# Nanobody substitutions against CheW

An isoleucine on a strand of CheW, a bacterial chemotaxis protein here from Burkholderiales, offers the starting nanobody both a hydrophobic side chain and a backbone to pair with. All structures here are modeled, so every binding effect is a prediction rather than a measurement.

Target: MSKSAEFITFYLGDFFFGIIATDVMELNRDLKITPVPKSPKTIRGIVNLRGEIVPAINMHERFKLDSSCPEDGSISIILQSGNLTIAALVDDVGEIIALHQDTFEPPPKNFPETSKELIVGVHKLPNRLLLIVDAKRIASDLTQPQYLHQPEQALLALQQ

Starting nanobody: QVQLVESGGGLVQAGGSLRLSCTASGYLFFLYQMAWYRQAPGKERELVAAINKYGKTNYADSVKGRFTISRDNTKNTVSLQMDSLKPEDTAVYYCNARARVVLSNEEKNFWGQGTQVTVSS

In silico complex, binder last:
């Protein structure tokens, strides 16, 4: 008997994503984002989450999608990968979905080829595909020499 | 795995006001529809007010215009401001958190222990 797992679902443009609920620390709306000069396009800025400095990731840019975040605000999914906490900015969140690990599909043809490595798996739902991602892969490119990949460096940027 | 703790109940004169508060433990508070229910002695538990994750509200007809539900997703709290209280509002008030799990027989449904509201004539 296969085990099911619960996924938090979210939207980026025309794509529907899931991330395992145990990777999600919390969900927030309308966090105050402080821009950081000269940051990569994937870094919208930083947020102060109860004393912790957390990079805010533009998920449209992270997946190299042609779409962009809605102008009237975005939802933040707070993710943990090892010691790194990130705020993943998404268009909206969906329902919690319970999935069995036995279902696989290839990624959709219109999903950017260079971002397919970020997809852990694909599940077929009655009316669409659900693209499974995890915090580790989303966070992996945040080890660039920018100061925002570590809390101490982000704090120094705020103190200028 | 969500725990809900109500506060703010008490005794008040008819026409008075009370503010109930419910604090949730749990990291996914935002996903839940939050609600207040009440149960008077000898009666069934009934919905008073609900508020979804985006702040959209729904009220029982008997409390519209007198009660206001609100939520603070950063403090994990939901509140019920009760104005123009009537003796028929006397009940135990319960905080409730619900979320549907798609493709599952399970439903996330949590209740607080309740707080007494008594409105004297």
């Amino acid at each position: 008997m296969s085990k099911s797992a619960e996924f938090i679902t979210f939207y980026l443009g025309d794509f529907f994503f899931g991330i395992i609920a145990t990777d999600v620390m919390e969900l927030n709306r309308d966090l105050k984002i402080t821009p950081v000069p000269k940051s990569p396009k994937t870094i919208r800025g930083i947020v102060n989450l109860r004393g912790e400095i957390v990079p805010a990731i533009n998920m449209h840019e992270r997946f190299k999608l042609d779409s962009s975040c809605p102008e009237d605000g975005s939802i933040s999914i707070i993710l943990q990968s090892g010691n790194l906490t990130i705020a993943a900015l998404v268009d909206d969140v969906g329902e919690i979905i319970a999935l069995h690990q036995d279902t696989f599909e290839p990624p959709p043809k219109n999903f950017p080829e260079t971002s397919k490595e970020l997809i852990v798996g694909v599940h077929k739902l009655p009316n669409r595909l659900l693209l499974i991602v995890d915090a580790k892969r989303i966070a992996s490119d945040l080890t660039q020499p920018q100061y925002l990949h570590q809390p101490e460096q982000a704090l120094l940027a705020l103190q200028q | 795995q969500v725990q809900l703790v109500e506060s703010g109940g008490g005794l008040v004169q008819a026409g008075g006001s009370l503010r109930l508060s419910c604090t949730a433990s749990g990291y996914l508070f935002f996903l839940y529809q939050m609600a207040w229910y009440r149960q008077a002695p000898g009666k069934e538990r009934e919905l008073v007010a609900a508020i979804n994750k985006y702040g959209k509200t729904n009220y029982a007809d008997s409390v519209k215009g007198r009660f206001t539900i609100s939520r603070d997703n950063t403090k994990n709290t939901v509140s019920l401001q009760m104005d123009s209280l009537k003796p028929e509002d006397t009940a135990v008030y319960y905080c409730n958190a619900r979320a549907r799990v798609v493709l599952s027989n399970e439903e996330k449904n949590f209740w607080g222990q309740g707080t007494q509201v008594t409105v004297s004539s």

That isoleucine is target I96. The binder's CDR3 loop lies along target residues E95 to A98, CDR1 covers a hydrophobic patch around I8, L27 and V93, and CDR2 meets D92 and V93. Numbering is sequential along each chain, not by an antibody scheme. Every substitution is made in the current lead, initially the starting nanobody.

## Round 1: L to K at position 28

With lysine in this CDR1 position, predicted binding is reduced. Leucine rests against target I8, V24 and L27, whereas lysine loses L27. A charge probably suits this nonpolar patch poorly.

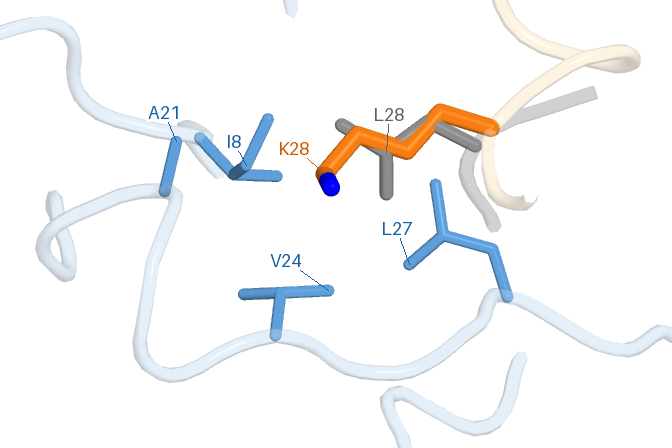
L to K at position 28 near target I8, V24 and L27, with the old side chain gray, the new orange and the target blue. Throughout, dashed lines are the polar contacts of just the one model drawn; the text goes by what most predictions agree on, which may be fewer bonds.

## Round 2: A to Y at position 99

Tyrosine in CDR3 ranks far lower. Alanine only grazes target I96, and the variant has no reliable pose. The ring may be too large for the space.

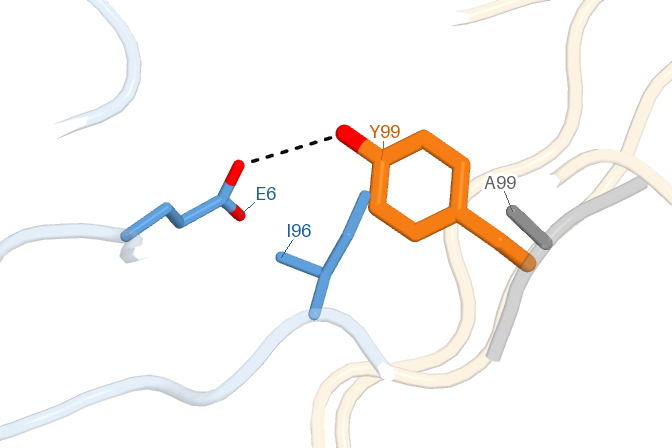
A to Y at position 99, with target E6 and I96.

## Round 3: Y to S at position 54, V to L at position 101

This pair is computed to be strongly unfavorable. In the lead, Y54 hydrogen-bonds to target D92 and V101 sits against I96, I97 and A98. The variant cannot be placed confidently, and either substitution could be responsible.

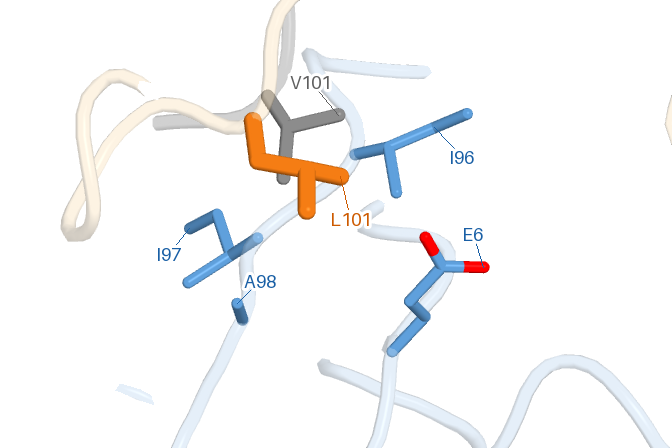
V to L at position 101, with target I96, I97 and A98.

## Round 4: K to R at position 53, A to L at position 99

Predicted binding is essentially unchanged. Arginine keeps lysine's hydrogen bond to the target V93 backbone and also reaches that of G94. Leucine contacts target I96 more fully than alanine, apparently fitting where tyrosine does not. Neither is kept.

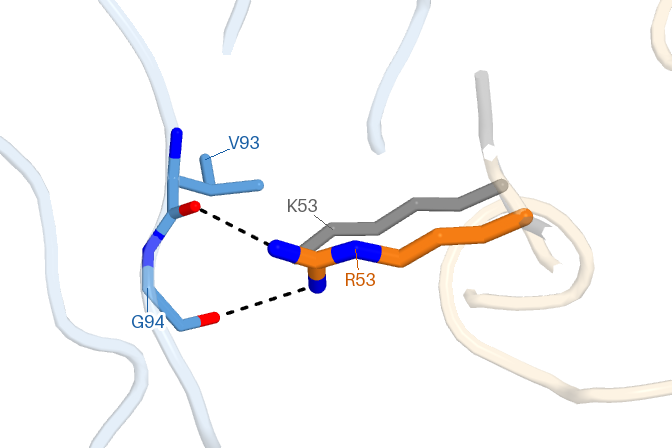
K to R at position 53, with target V93 and G94.

## Round 5: K to V at position 53, S to W at position 104

The variant is expected to be a much weaker binder and has no dependable pose. Valine cannot replace lysine's hydrogen bond to target V93, and tryptophan adds bulk where serine skims A98. Their effects cannot be separated.

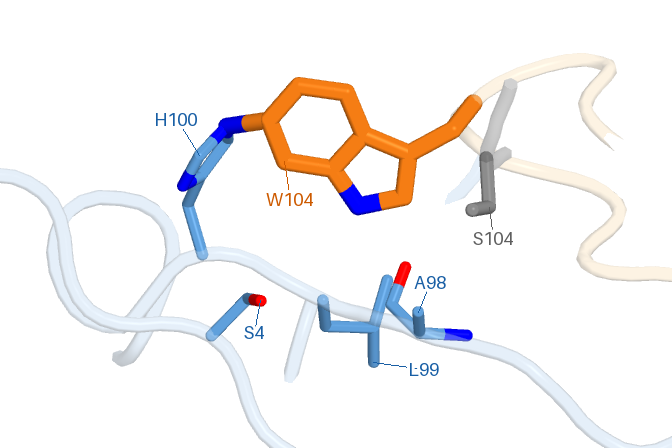
S to W at position 104, with target A98, L99 and H100.

## Round 6: K to R at position 53, Y to D at position 54

Predicted binding is improved, and this CDR2 pair enters the lead. R53 hydrogen-bonds to the backbone of target V93 and G94 and leans on V93. D54 gives up tyrosine's bond to target D92 without finding a steady partner, so the contacts only partly explain the gain.

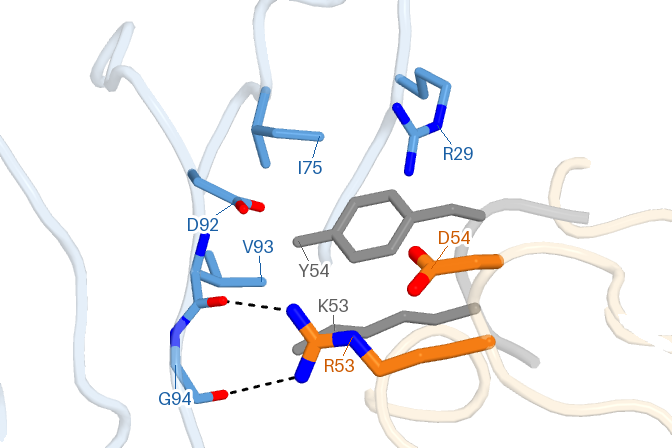
K to R at position 53 and Y to D at position 54, with target R29, D92, V93 and G94.

## Round 7: R to S at position 53

Serine ranks far lower, leaving no trustworthy pose. It is probably too short to reach the target V93 and G94 backbone, which suggests that arginine's hydrogen bonds anchor CDR2.

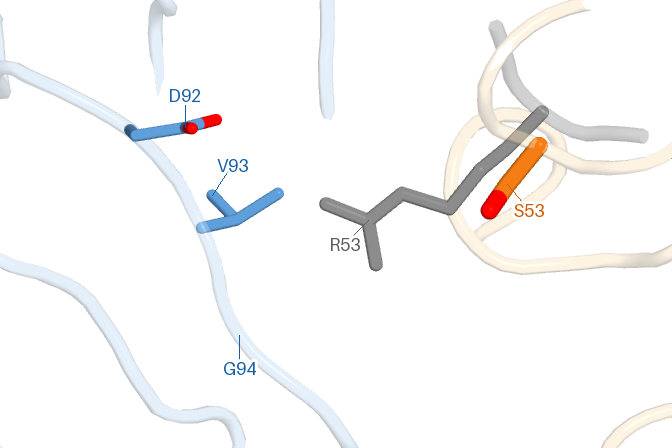
R to S at position 53, with target V93 and G94.

## Round 8: L to F at position 31, Q to T at position 33

These CDR1 substitutions are computed to be favorable and are carried forward. F31 retains leucine's contacts with target I8, L27, V93 and I96 and adds E95, while position 33 has no steady contact before or after. Binder D54 now forms a salt bridge with target R29, though packing on target V24, I75 and V93 by other binder residues loosens. The larger ring may fill the patch better, but its effect is not isolated.

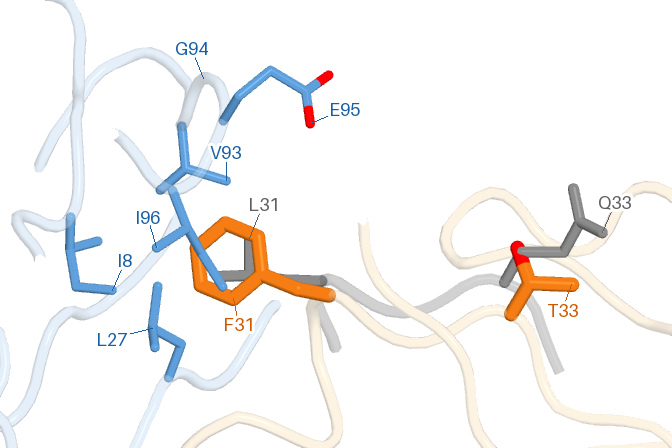
L to F at position 31 and Q to T at position 33, with target I8, L27, V93, E95 and I96.

## Round 9: R to K at position 100

Lysine leaves predicted binding about the same, and the lead stands. Both CDR3 side chains merely brush target I96. Binder Y27 loses contact with target M25, at no evident cost.

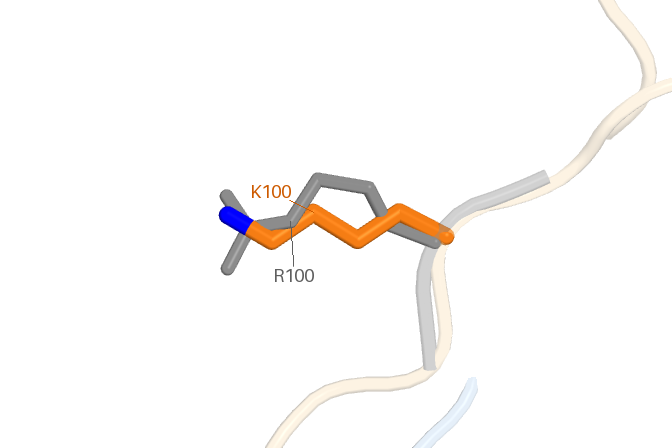
R to K at position 100, with no target residue close enough to draw.

## Round 10: R to H at position 53, L to M at position 103

Predicted binding is sharply reduced. Histidine loses arginine's hydrogen bonds to target V93 and G94, while methionine rests on I97 as leucine does. Position 53 is the likelier cause, consistent with round 7.

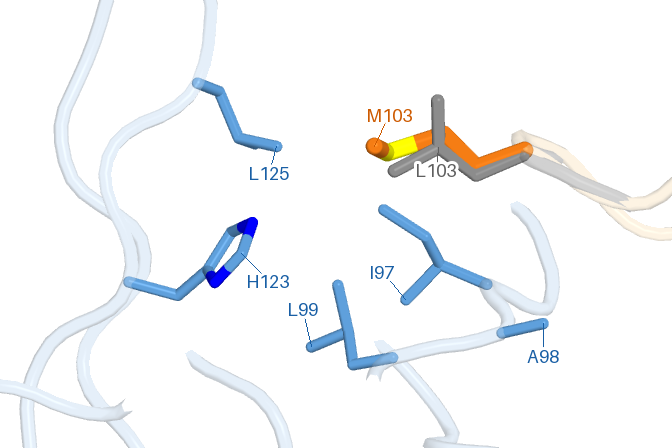
L to M at position 103, with target I97, L99 and H123.

## Round 11: S to E at position 104

Glutamate is expected to give a weaker binder. It lies against target A98, which serine hardly reaches, and binder F30 gains contact with target I75. These added contacts do not explain the loss, although a charge beside nonpolar A98 may be costly.

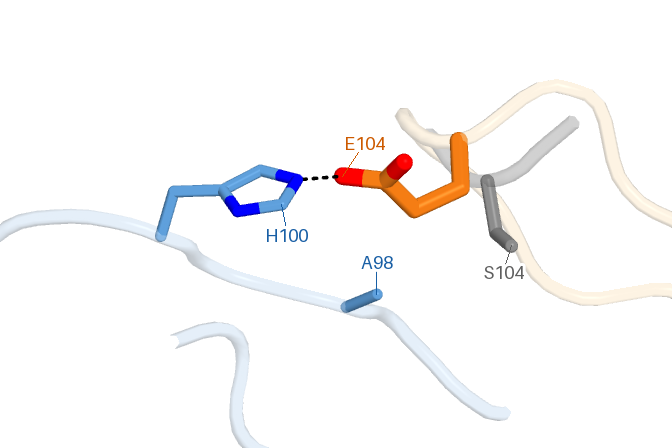
S to E at position 104, with target A98 and H100.

## Round 12: Y to R at position 27

Arginine in CDR1 ranks higher and joins the lead. Tyrosine rests on target A21 and M25. Arginine keeps M25 and hydrogen-bonds to the V24 backbone, a polar contact that plausibly outweighs the lost packing.

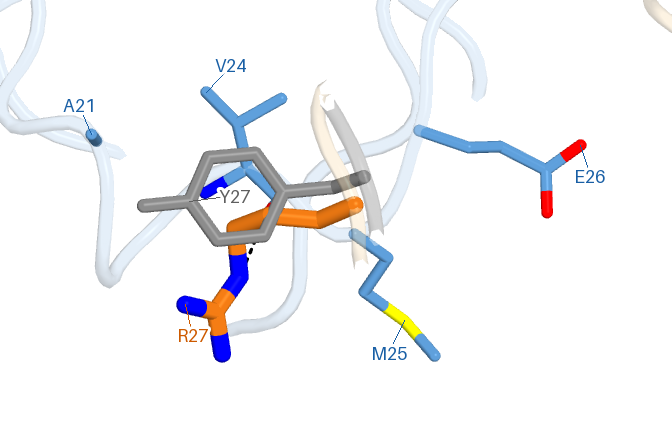
Y to R at position 27, with target A21, V24 and M25.

## Round 13: F to N at position 30, D to S at position 54

Together these are computed to be highly unfavorable. F30 spans target L27, R29, I75 and V93, but asparagine holds only L27, adding a hydrogen bond to its backbone. Serine loses the salt bridge to target R29. Either loss could matter.

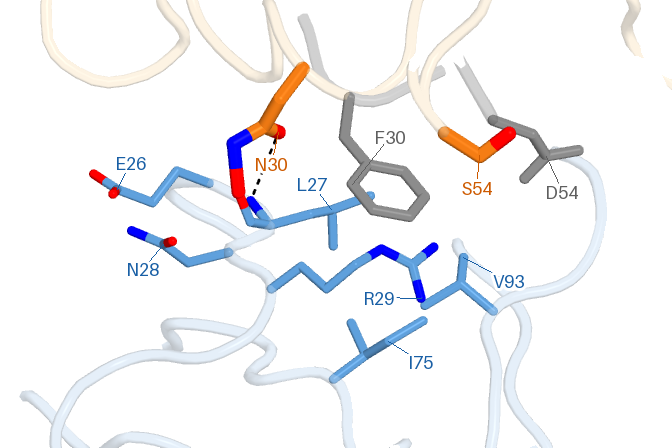
F to N at position 30 and D to S at position 54, with target L27, R29, I75 and V93.

## Round 14: D to M at position 54, S to L at position 104

The variant ranks far lower. Methionine cannot form the salt bridge to target R29, and binder F31 and V101 lose target E95 and I97, respectively. Leucine's closer contact with target A98 does not rescue the pair.

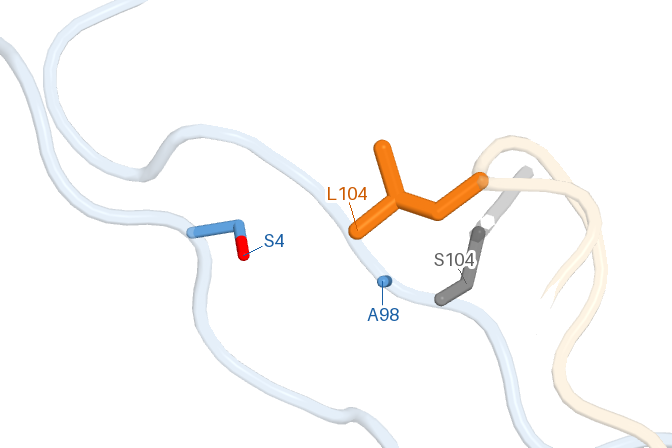
S to L at position 104, with target S4 and A98.

## Round 15: V to F at position 102, S to V at position 104

Predicted binding holds roughly level, so neither is retained. F102 loses valine's contact with target I97 but keeps E95 and the backbone hydrogen bonds to I96 and A98. V104 settles against target A98. Backbone pairing may matter more than the side chain at 102.

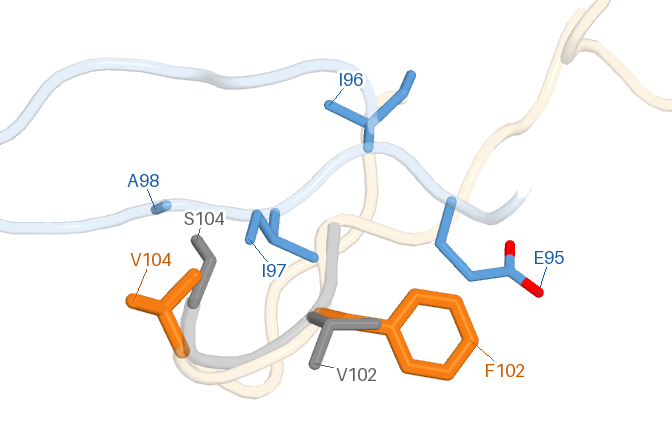
V to F at position 102 and S to V at position 104, with target E95 to A98.

## Round 16: R to I at position 27, D to L at position 54

A weaker binder is expected from this pair. Isoleucine loses arginine's hold on target V24 and M25, and leucine loses the salt bridge to R29. Binder L28 gains packing on target V24 and L27, apparently too little to compensate.

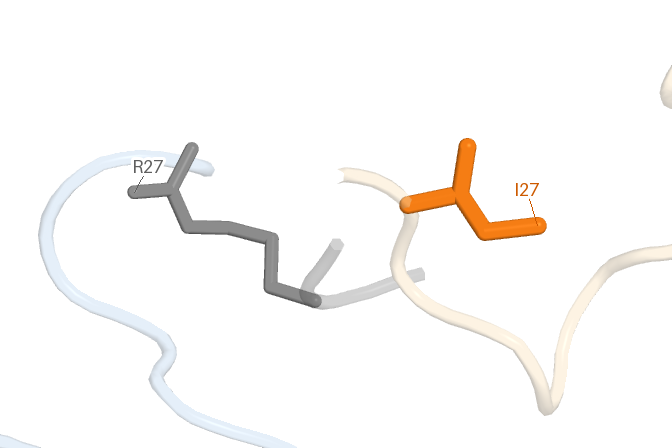
R to I at position 27, with the old binder laid onto the new pose and no target residue close enough to draw.

## Round 17: R to K at position 53

Restoring lysine greatly reduces predicted binding. It only grazes target R29 and V93, losing the backbone hydrogen bonds, and binder F31 loses target E95. Lysine bonds to target V93 in the starting design, so the preference for arginine probably depends on the surrounding substitutions.

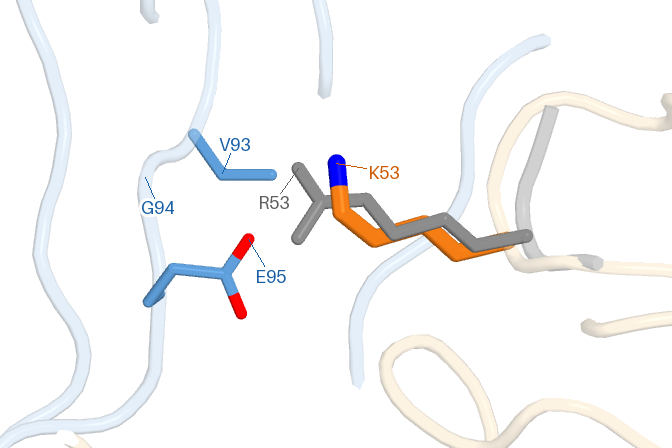
R to K at position 53, with target V93, G94 and E95.

## Round 18: V to L at position 101, V to R at position 102

This CDR3 pair ranks far lower. L101 keeps target I96 but loses I97 and A98, while R102 preserves valine's packing and backbone pairing. Leucine at 101, also present in round 3, is the likelier cause but is never tested alone.

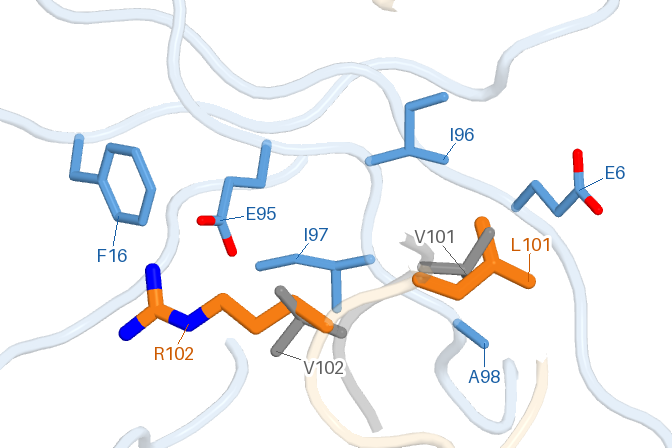
V to L at position 101 and V to R at position 102, with target E95 to A98.

## The final design

The round 12 lead is best overall, with a confidently modeled interface and greatly improved predicted binding over the start. It carries R27, F31, T33, R53 and D54.

Final nanobody: QVQLVESGGGLVQAGGSLRLSCTASGRLFFFYTMAWYRQAPGKERELVAAINRDGKTNYADSVKGRFTISRDNTKNTVSLQMDSLKPEDTAVYYCNARARVVLSNEEKNFWGQGTQVTVSS

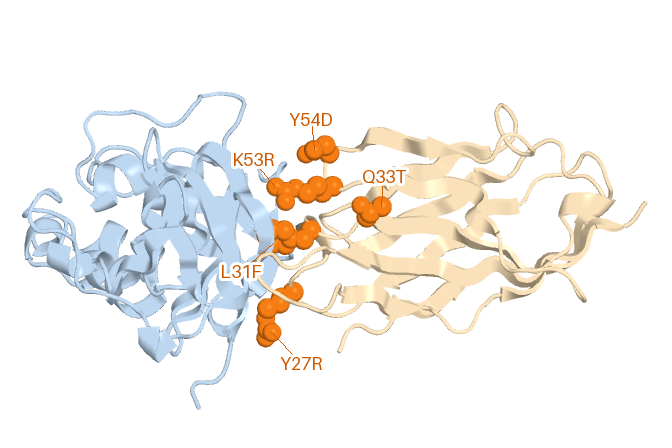
The final complex, with the target pale blue, the binder pale orange and side chains that differ from the start as orange spheres.

## What this target wants

The predictions favor hydrophobic coverage of target I8, L27, I75, V93 and I96 by binder L28, F30 and F31, with R27 bonding to the target V24 backbone at the edge.

In CDR2, they favor arginine at 53 reaching the target V93 and G94 backbone, despite its proximity to positively charged target R29. Binder D54 pairs with R29 and may offset that repulsion. Every variant that replaces this aspartate ranks lower, though each carries another substitution.

In CDR3, the favored design pairs the backbone at 102 with target I96 and A98, packs V101 and L103 against target I97, and bridges K108 to target E6.

The predictions argue against lysine at 28, tyrosine at 99, glutamate at 104 and replacing R53. Less certainly, they disfavor a small polar residue at 30 and leucine at 101.